# Reading an antibody interface on mitomycin resistance protein

The starting design was an antibody Fv, with heavy (HC) and light (LC) variable domains, modelled against a mostly helical face of a bacterial mitomycin resistance protein. All structures and outcomes here were computed, and none was checked by experiment.

Target: MNSSRVPGEDSDLTELVNVGRSVARYFERIGITRIAQLVDQEPVDLYEQMSAAFGERLDPCLLDTVMSAVDQAEGRPARPWWHYTPQRKRLPAWRNR

Starting design: VH: QVQLQQSGPRLVRPSQTLSLTCAISGDSIGIPSRVWSWIRQSPSRGLEWLGRTFWDGEWNNKYAVSVESRITVNPDTSRNQFTLQLNSVTPEDTALYYCARLLGDDIFANAFGYWGQGTLVTVSS VL: QSALTQPASVSGSPGQSITISCTGTSSDIGRFGFVHWYQQHPDKAPKVLLYEDDYRPSGVSSRFSGSKSGNTASLTISGLQAEDQADYHCQSVASATTVVFGGGTKLTVL

Here is the predicted structure of the unmutated complex.
Amino acid sequence: MNSSRVPGEDSDLTELVNVGRSVARYFERIGITRIAQLVDQEPVDLYEQMSAAFGERLDPCLLDTVMSAVDQAEGRPARPWWHYTPQRKRLPAWRNR
Amino acid sequence: QVQLQQSGPRLVRPSQTLSLTCAISGDSIGIPSRVWSWIRQSPSRGLEWLGRTFWDGEWNNKYAVSVESRITVNPDTSRNQFTLQLNSVTPEDTALYYCARLLGDDIFANAFGYWGQGTLVTVSS
Amino acid sequence: QSALTQPASVSGSPGQSITISCTGTSSDIGRFGFVHWYQQHPDKAPKVLLYEDDYRPSGVSSRFSGSKSGNTASLTISGLQAEDQADYHCQSVASATTVVFGGGTKLTVL
Repeated sequence: MNSSRVPGEDSDLTELVNVGRSVARYFERIGITRIAQLVDQEPVDLYEQMSAAFGERLDPCLLDTVMSAVDQAEGRPARPWWHYTPQRKRLPAWRNR
Repeated sequence: QVQLQQSGPRLVRPSQTLSLTCAISGDSIGIPSRVWSWIRQSPSRGLEWLGRTFWDGEWNNKYAVSVESRITVNPDTSRNQFTLQLNSVTPEDTALYYCARLLGDDIFANAFGYWGQGTLVTVSS
Repeated sequence: QSALTQPASVSGSPGQSITISCTGTSSDIGRFGFVHWYQQHPDKAPKVLLYEDDYRPSGVSSRFSGSKSGNTASLTISGLQAEDQADYHCQSVASATTVVFGGGTKLTVL
């Protein structure tokens, strides 16, 4: 795990905590290949773009992972993806998901 | 060290429900990053993924399309185990059944790193 | 739901190199790109041999290597040994969190 490294603006997405090669491919499918591209992104919007690109509604935990990735790109502490699950479930559209 | 120990009947009659249990040691079913699966193997179809569950604040289940109308995977945190129930079985459900856990700590596209010992289930009258 | 395509059998002599193919479609291998490989000896559960195309778990010989091009992944076994005689299965995804396996390949060491 690369949590001891400070991610650079041009760094591979897999340097982020919770972002392995599989998650990086979801980002790549929607045109995001660098950490700097995550700054100022809305996690729900990214999730919806990913679901549209794959033609299916993706697992809700992917949204938790995207929340973590955006936080890290914006300089906030790295957290496990399940740290974000309660926050996701408080969103009105996601309460039962 | 993670171990998956299977139990359940080896003979099931057509139209009945196949029920198998996978008991977990060296790990906890309630850890959100852990994905618990059932896979079966037959000479004619090889390995066939059946379904999985994981905890994300609730049990998140997904099943193979081929069995989704008949399958349930049930976690049991108090006993640290999960079960497979396959309803309305036919002889085509005769197979060697395995429980498994993904190797990595994410829920996406990972290998099955931990396998139970296998349970051969025969469906016949 | 389609299985990934593998040859039913391959054979080789000790010391030779062999390659086992695993061919999918744009809906599985081509969609996510990752392929995993399992070795299965008789009466044993499958065991991870390679994951994420070419990563070897601790304890797996460097004689096993993986590659992928387009919709086809390949497992190469160099320096073939008698204990390599086994069934080999490939696996990829059918969707984000669902999986598909190949039909399996029986390797015979002559």

Residues were numbered sequentially along each chain, without an antibody numbering scheme.

In CDR-H1, HC Pro32 rested on target Trp81 and Trp82. CDR-H2 supplied salt bridges, from HC Arg52 to target Asp59 and from its acidic residues to target Arg88 and Lys89. In CDR-H3, HC Phe108 lay against target Val23 and Leu62. The light chain covered the target helix bearing Arg21, Arg25 and Tyr26, and reached target Phe54 and Glu56.

Each mutant was built from and compared with the template, meaning the best design so far.

## Around the target's basic and aromatic patches

With glutamine in place of HC Asp56 and histidine in place of LC Phe34, affinity declined in silico relative to the template. The aspartate had formed salt bridges with target Arg88 and Lys89, while the phenylalanine had covered target Arg21, Ser22 and Arg25. The mutant could not be placed reliably, and either lost charge or altered packing may have been responsible.

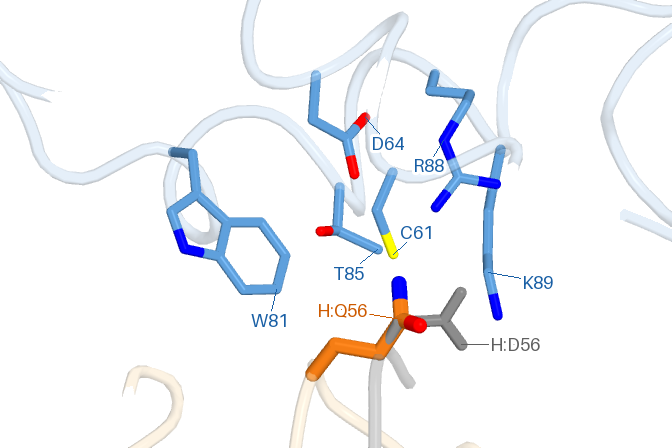
Glutamine (orange) in place of HC Asp56 (gray), with target residues in blue, including Arg88 and Lys89. These views use one predicted model apiece and draw its polar contacts as dashes; the text counts only contacts that most of the models share.

Judged against the template, leucine in place of HC Ser33, glutamate in place of LC Phe32 and asparagine in place of LC Ala96 diminished predicted binding. The serine had touched target Trp82, both LC residues had met target Tyr26, and the phenylalanine had also reached target Phe54. No dependable pose emerged. Polar side chains may have suited that aromatic patch poorly, though no swap was isolated.

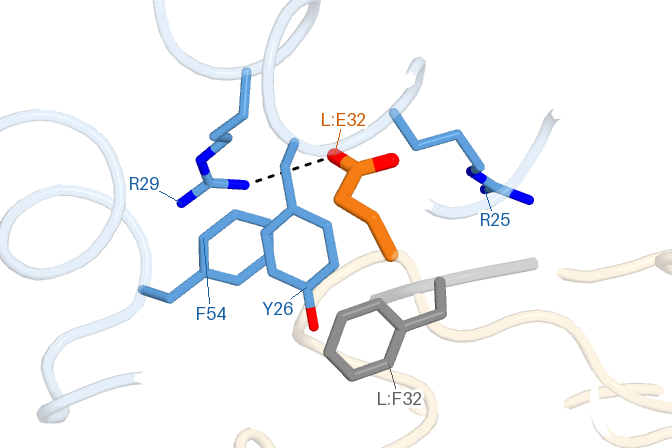
Glutamate in place of LC Phe32, near target Arg25, Tyr26, Arg29 and Phe54.

Following a swap to arginine in place of LC Tyr55, predicted binding was enhanced, and this mutant became the template. In CDR-L2, the tyrosine had only grazed target Arg21, whereas the arginine packed against it. Arginines can stack their flat ends despite sharing a positive charge, so the added packing may have outweighed the repulsion.

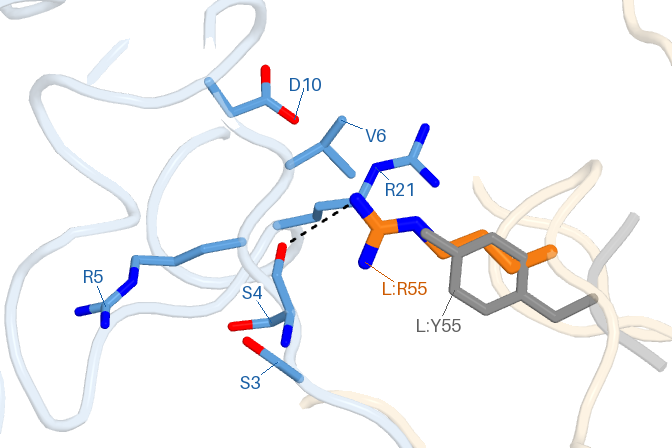
Arginine in place of LC Tyr55, near target Arg5, Asp10 and Arg21.

## CDR-H1 and the tryptophan pair

When glutamate went in place of HC Pro32, glycine in place of HC Leu103 and leucine in place of LC Val93, binding was predicted to weaken sharply. Of the original residues, only the proline had held steady contact with the target, at Trp81 and Trp82. The mutant had no trustworthy pose. A charge beside those rings could have hurt, as could changes to the support of either CDR3 loop.

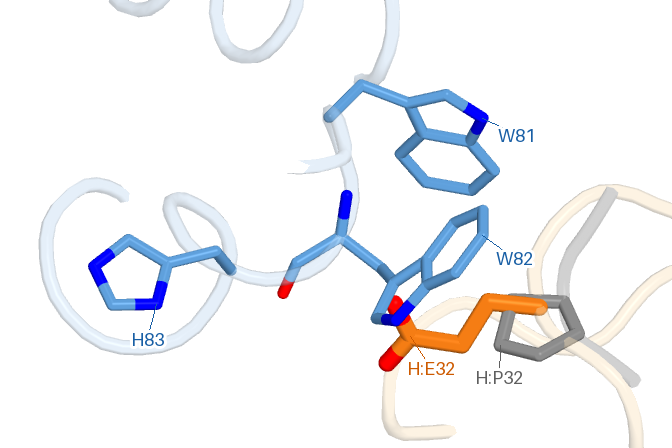
Glutamate in place of HC Pro32, overlaid on the template's pose beside target Trp81, Trp82 and His83.

With leucine alone in place of HC Pro32, computed affinity fell far below the template's. The proline's seat on the target tryptophans gave way to an uncertain placement. Since leucine is also nonpolar, hydrophobicity was apparently insufficient, and proline's compact shape or its restraint on the backbone probably mattered.

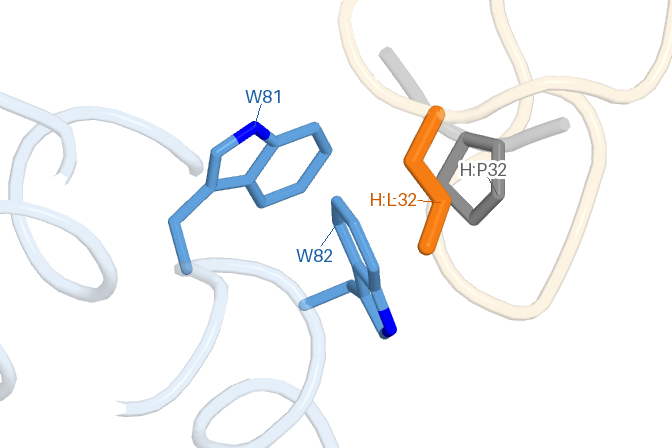
Leucine in place of HC Pro32, beside target Trp81 and Trp82.

## The light chain along the Arg21 helix

Compared with the template, histidine in place of LC Phe34 gave diminished binding in the model. It kept the packing on target Ser22 and Arg25 but lost that on Arg21. A smaller, more polar ring seemed to cover this stretch of helix less well.

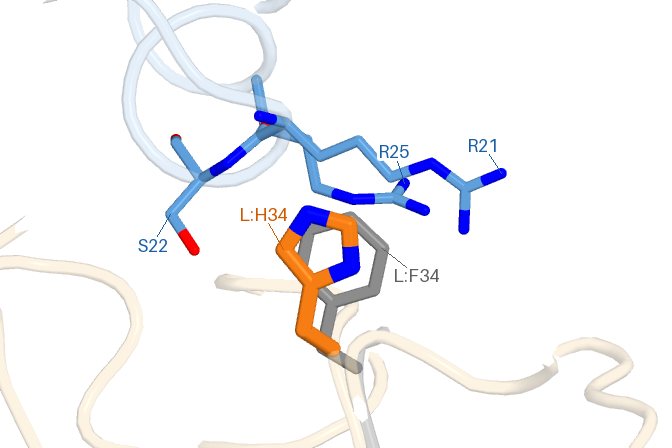
Histidine in place of LC Phe34, beside target Arg21, Ser22 and Arg25.

After tryptophan was put in place of LC Phe32, predicted binding was essentially unaltered, and the template stayed. The new residue kept a backbone hydrogen bond with target Arg25 and packing on Tyr26 and Phe54, while extending to Glu56 and Leu58. Touching more of the target brought no evident benefit.

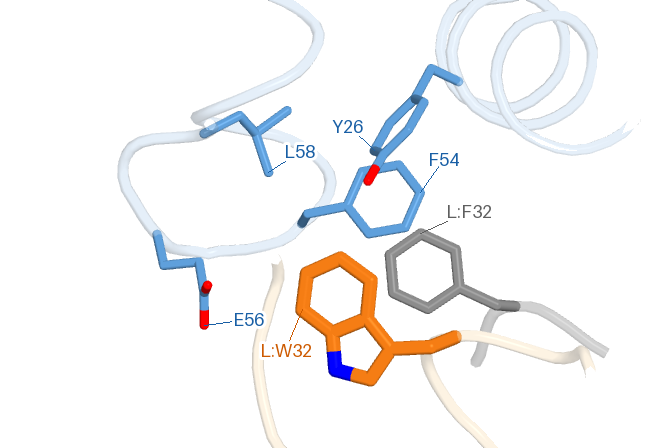
Tryptophan in place of LC Phe32, among target Tyr26, Phe54, Glu56 and Leu58.

When leucines went in place of both HC Ile107 and LC Phe34, binding was expected to remain about the same, and neither swap was adopted. The HC leucine still met target Trp81, and the LC leucine still covered target Arg21, Ser22 and Arg25, suggesting that this job needed no aromatic ring. Nearby, LC Glu52 lost its salt bridge to target Arg21.

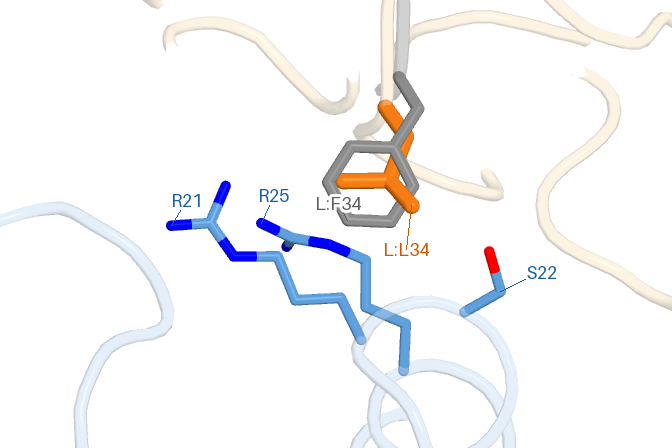
Leucine in place of LC Phe34, beside target Arg21, Ser22 and Arg25.

In silico, the mutant with arginine in place of LC Glu52 showed a steep decline in affinity. The glutamate had held target Arg21 through packing, a backbone hydrogen bond and a salt bridge, and the mutant found no convincing pose. A longer, positive side chain probably crowded or repelled that target arginine.

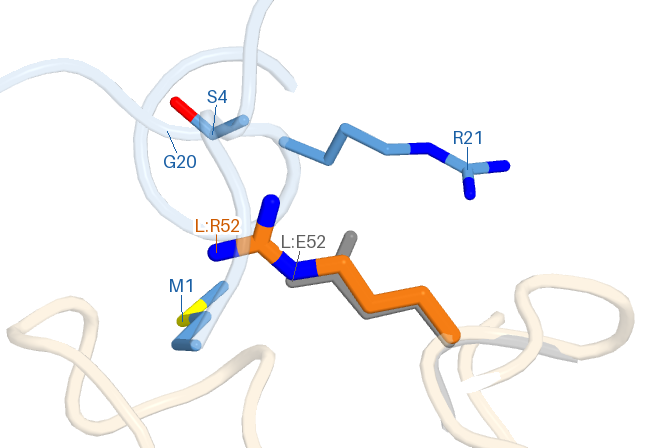
Arginine in place of LC Glu52, overlaid on the template's pose near target Gly20 and Arg21.

## Contacts from CDR-H1 and CDR-L2

Judged against the template, glycine in place of HC Pro32 diminished predicted binding. Glycine only brushed target Trp81 and Trp82, where proline had packed. The penalty was milder than leucine's, suggesting that this site tolerated a missing side chain better than a bulky one.

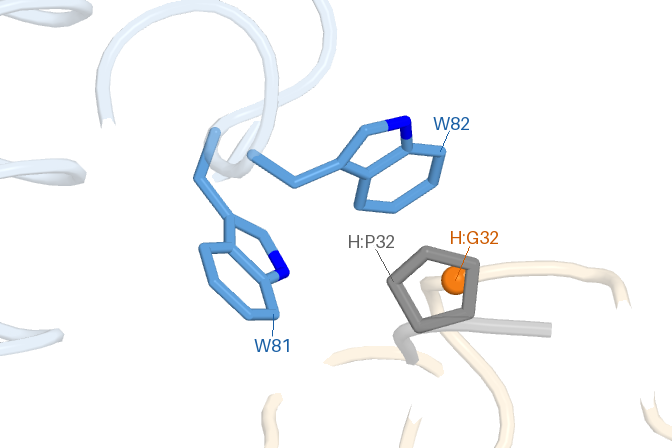
Glycine in place of HC Pro32, beside target Trp81 and Trp82.

Following swaps to isoleucine in place of HC Ser33 and glutamate in place of LC Arg55, modelled binding was reduced. Isoleucine rested on target Trp82 as serine had, while glutamate traded packing on target Arg21 for a salt bridge. That attractive pairing did not ensure a better design, although the loss could have come from either swap.

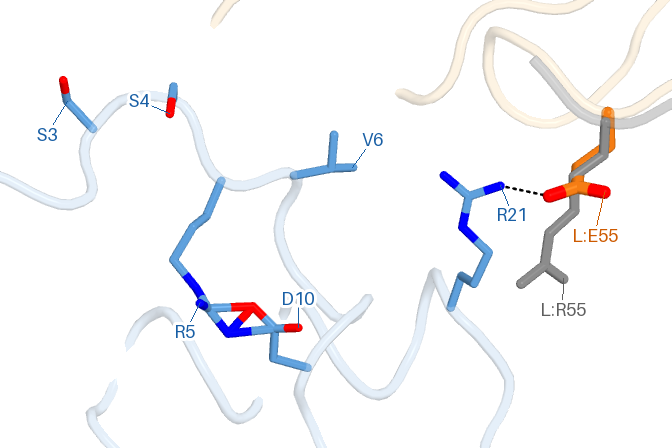
Glutamate in place of LC Arg55, near target Arg5, Asp10 and Arg21.

## CDR-H2 and CDR-L3

When aspartate went in place of HC Glu58, binding was predicted to strengthen, and the swap joined the template. Both acids formed a salt bridge with target Lys89, so the contacts did not explain the gain. The shorter side chain may have given up less freedom in making the same pair.

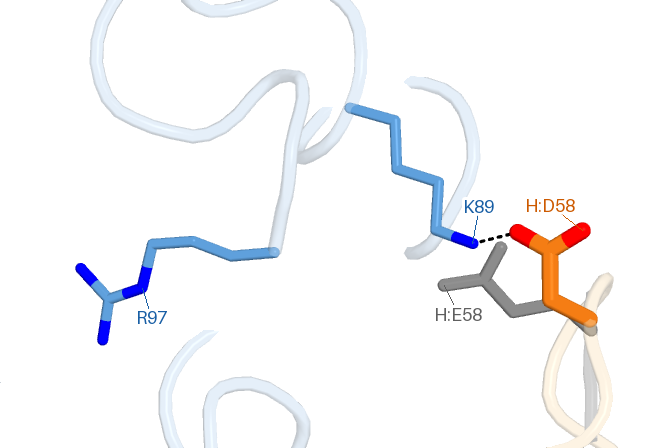
Aspartate in place of HC Glu58, near target Lys89 and Arg97.

With serine in place of HC Gly57 and threonine in place of LC Ser95, computed affinity improved, and both swaps were carried forward. Their contacts stayed faint: the HC residue now skimmed target Thr85 as well as Lys89, and the LC residue target Phe54 as well as Glu56.

Elsewhere, HC Asp56 gained a hydrogen bond to target Thr85 but approached the like charge of target Asp64. HC Ile107 left target Cys61, and LC Arg31 lost its salt bridge to target Glu56. These mixed changes pointed to no single cause.

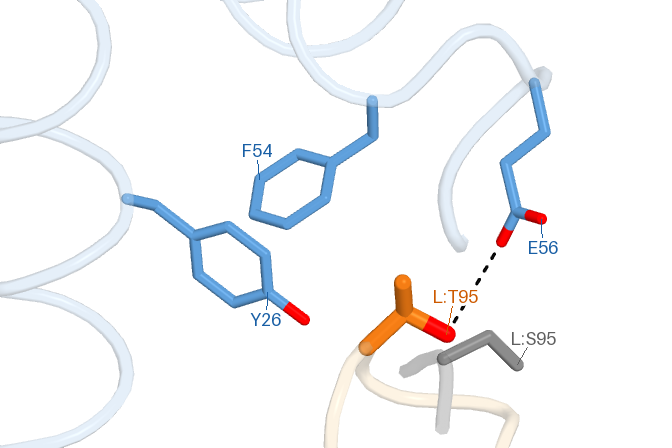
Threonine in place of LC Ser95, near target Tyr26, Phe54 and Glu56.

Against this template, serine in place of LC Thr97 made no appreciable difference to predicted binding and was not kept. A glancing contact with target Glu56 faded. Meanwhile, LC Arg31 recovered its salt bridge to that residue, and LC Phe32 regained its backbone hydrogen bond with target Arg25 and packing on target Tyr26.

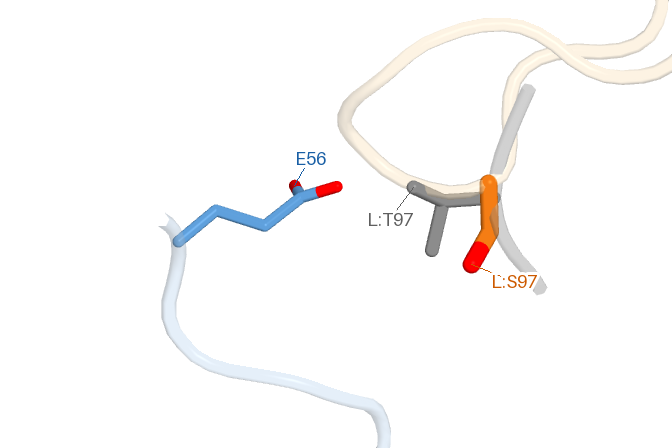
Serine in place of LC Thr97, near target Glu56.

## CDR-H3 and its nonpolar seat

Following swaps to arginine in place of HC Phe108 and phenylalanine in place of LC Thr95, predicted binding was greatly reduced. HC Phe108 had nestled against target Val23 and Leu62, while the threonine had lightly touched target Phe54 and Glu56. The mutant's placement was unreliable. Charge in a nonpolar site was a plausible cause, but so was the added bulk in CDR-L3.

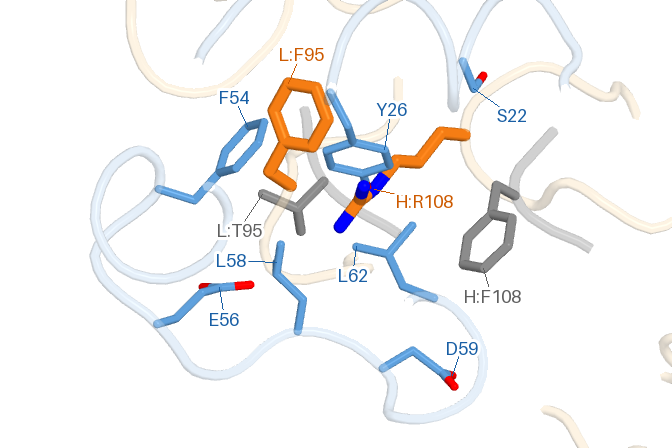
Arginine in place of HC Phe108 and phenylalanine in place of LC Thr95, overlaid on the template's pose near target Tyr26, Phe54, Glu56 and Leu62.

When glutamate went in place of HC Ser57 and isoleucine in place of HC Phe108, binding was expected to weaken severely. Glutamate packed on target Thr85 and Pro86, where serine had made only light contact with Thr85 and Lys89. Isoleucine touched target Ser22, Val23, Tyr26 and Leu62 but lacked the backbone hydrogen bond to Ser22. Losing that bond or the flat ring may have mattered, yet with other contacts gained and the swaps combined, the large drop remained unexplained.

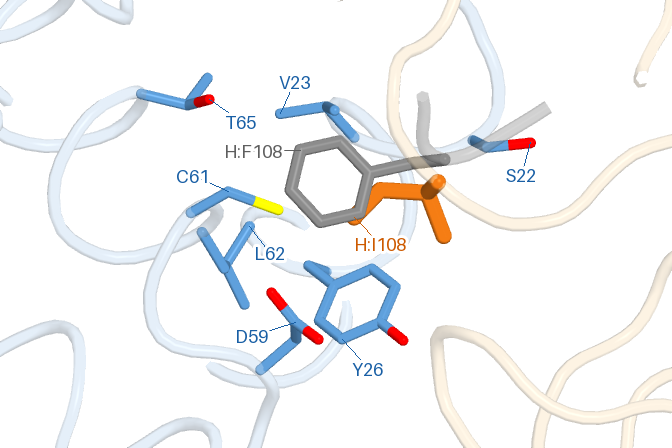
Isoleucine in place of HC Phe108, among target Ser22, Val23, Tyr26 and Leu62.

## CDR-H2 between target Asp59 and Lys89

With histidine in place of HC Phe54, glycine back in place of HC Ser57 and leucine in place of LC Phe34, affinity improved in silico, making this mutant the template. HC Phe54 had leaned on target Cys61 and Trp81, whereas histidine packed on Cys61 and Asp59 and hydrogen bonded to the latter. Glycine gave up a faint touch on target Thr85, and leucine added target Ser22 to the packing on Arg21 and Arg25.

HC Asp56 also exchanged its hydrogen bond to target Thr85 for a salt bridge and backbone hydrogen bond with target Lys89. HC Phe108 reached target Tyr26, while LC Glu52 lost its salt bridge to target Arg21. Histidine's polar ring plausibly helped, but the credit belonged to the combination.

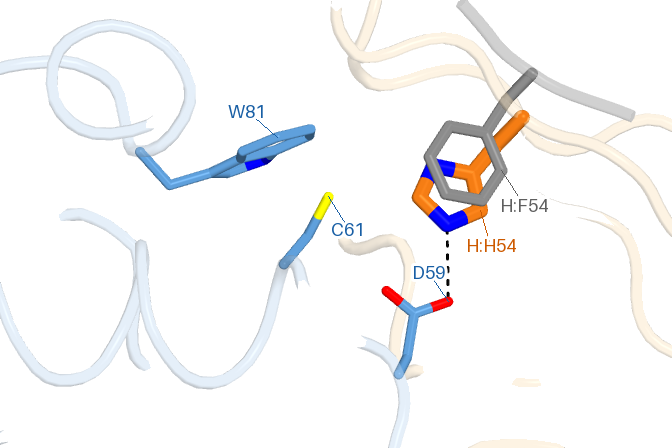
Histidine in place of HC Phe54, beside target Asp59, Cys61 and Trp81.

Judged against that template, glutamate in place of HC Asp56 diminished predicted binding. The salt bridges to target Arg88 and Lys89 survived, but the backbone hydrogen bond with Lys89 and the packing on Cys61 did not. HC His54 also lost its hydrogen bond to target Asp59 and its packing on target Cys61. The extra methylene apparently disturbed the loop's fit.

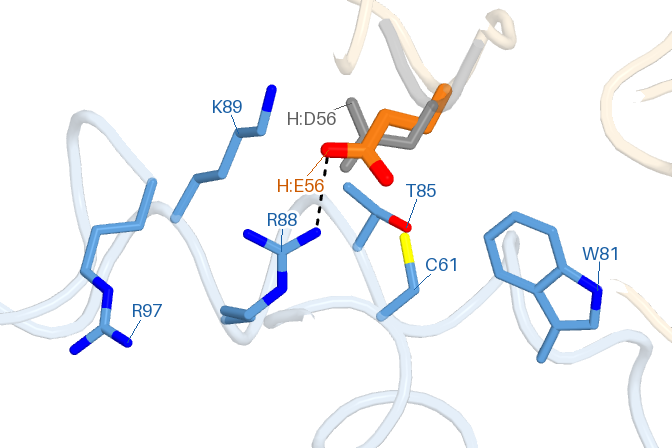
Glutamate in place of HC Asp56, near target Cys61, Trp81, Thr85, Arg88 and Lys89.

## The whole interface

The best design overall carried histidine in place of HC Phe54, aspartate in place of HC Glu58, leucine in place of LC Phe34, arginine in place of LC Tyr55 and threonine in place of LC Ser95. It ranked far above the start in the predictions, with a confidently modelled interface.

Final design: VH: QVQLQQSGPRLVRPSQTLSLTCAISGDSIGIPSRVWSWIRQSPSRGLEWLGRTHWDGDWNNKYAVSVESRITVNPDTSRNQFTLQLNSVTPEDTALYYCARLLGDDIFANAFGYWGQGTLVTVSS VL: QSALTQPASVSGSPGQSITISCTGTSSDIGRFGLVHWYQQHPDKAPKVLLYEDDRRPSGVSSRFSGSKSGNTASLTISGLQAEDQADYHCQSVATATTVVFGGGTKLTVL

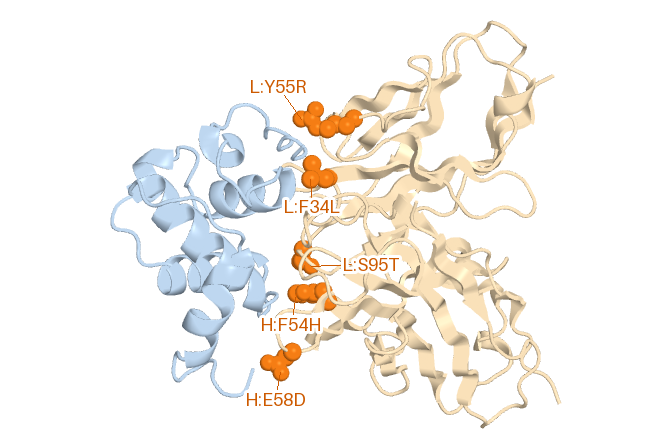
The final complex, with the target pale blue, the binder pale orange and side chains that differ from the start as orange spheres.

On the heavy chain, the predictions favored compact proline at HC 32 against target Trp81 and Trp82, and aspartate over glutamate at HC 56 and 58, facing the target's Arg88 and Lys89 patch. The best design met target Asp59 with HC Arg52 and HC His54. Phenylalanine appeared to suit HC 108, against target Val23, Tyr26 and Leu62, although it was only replaced alongside other swaps.

On the light chain, they favored surrounding target Arg21 with a nonpolar leucine or phenylalanine at LC 34, glutamate at LC 52 and a packing arginine at LC 55. LC Thr95 ended up hydrogen bonded to target Glu56, with the small LC Ala96 on target Tyr26.

The clearest things to avoid, by these predictions, were leucine or glycine at HC 32, a longer acid at HC 56, histidine at LC 34 and arginine at LC 52. Side chains that fitted their sites seemed to count for more than extra surface or an extra salt bridge.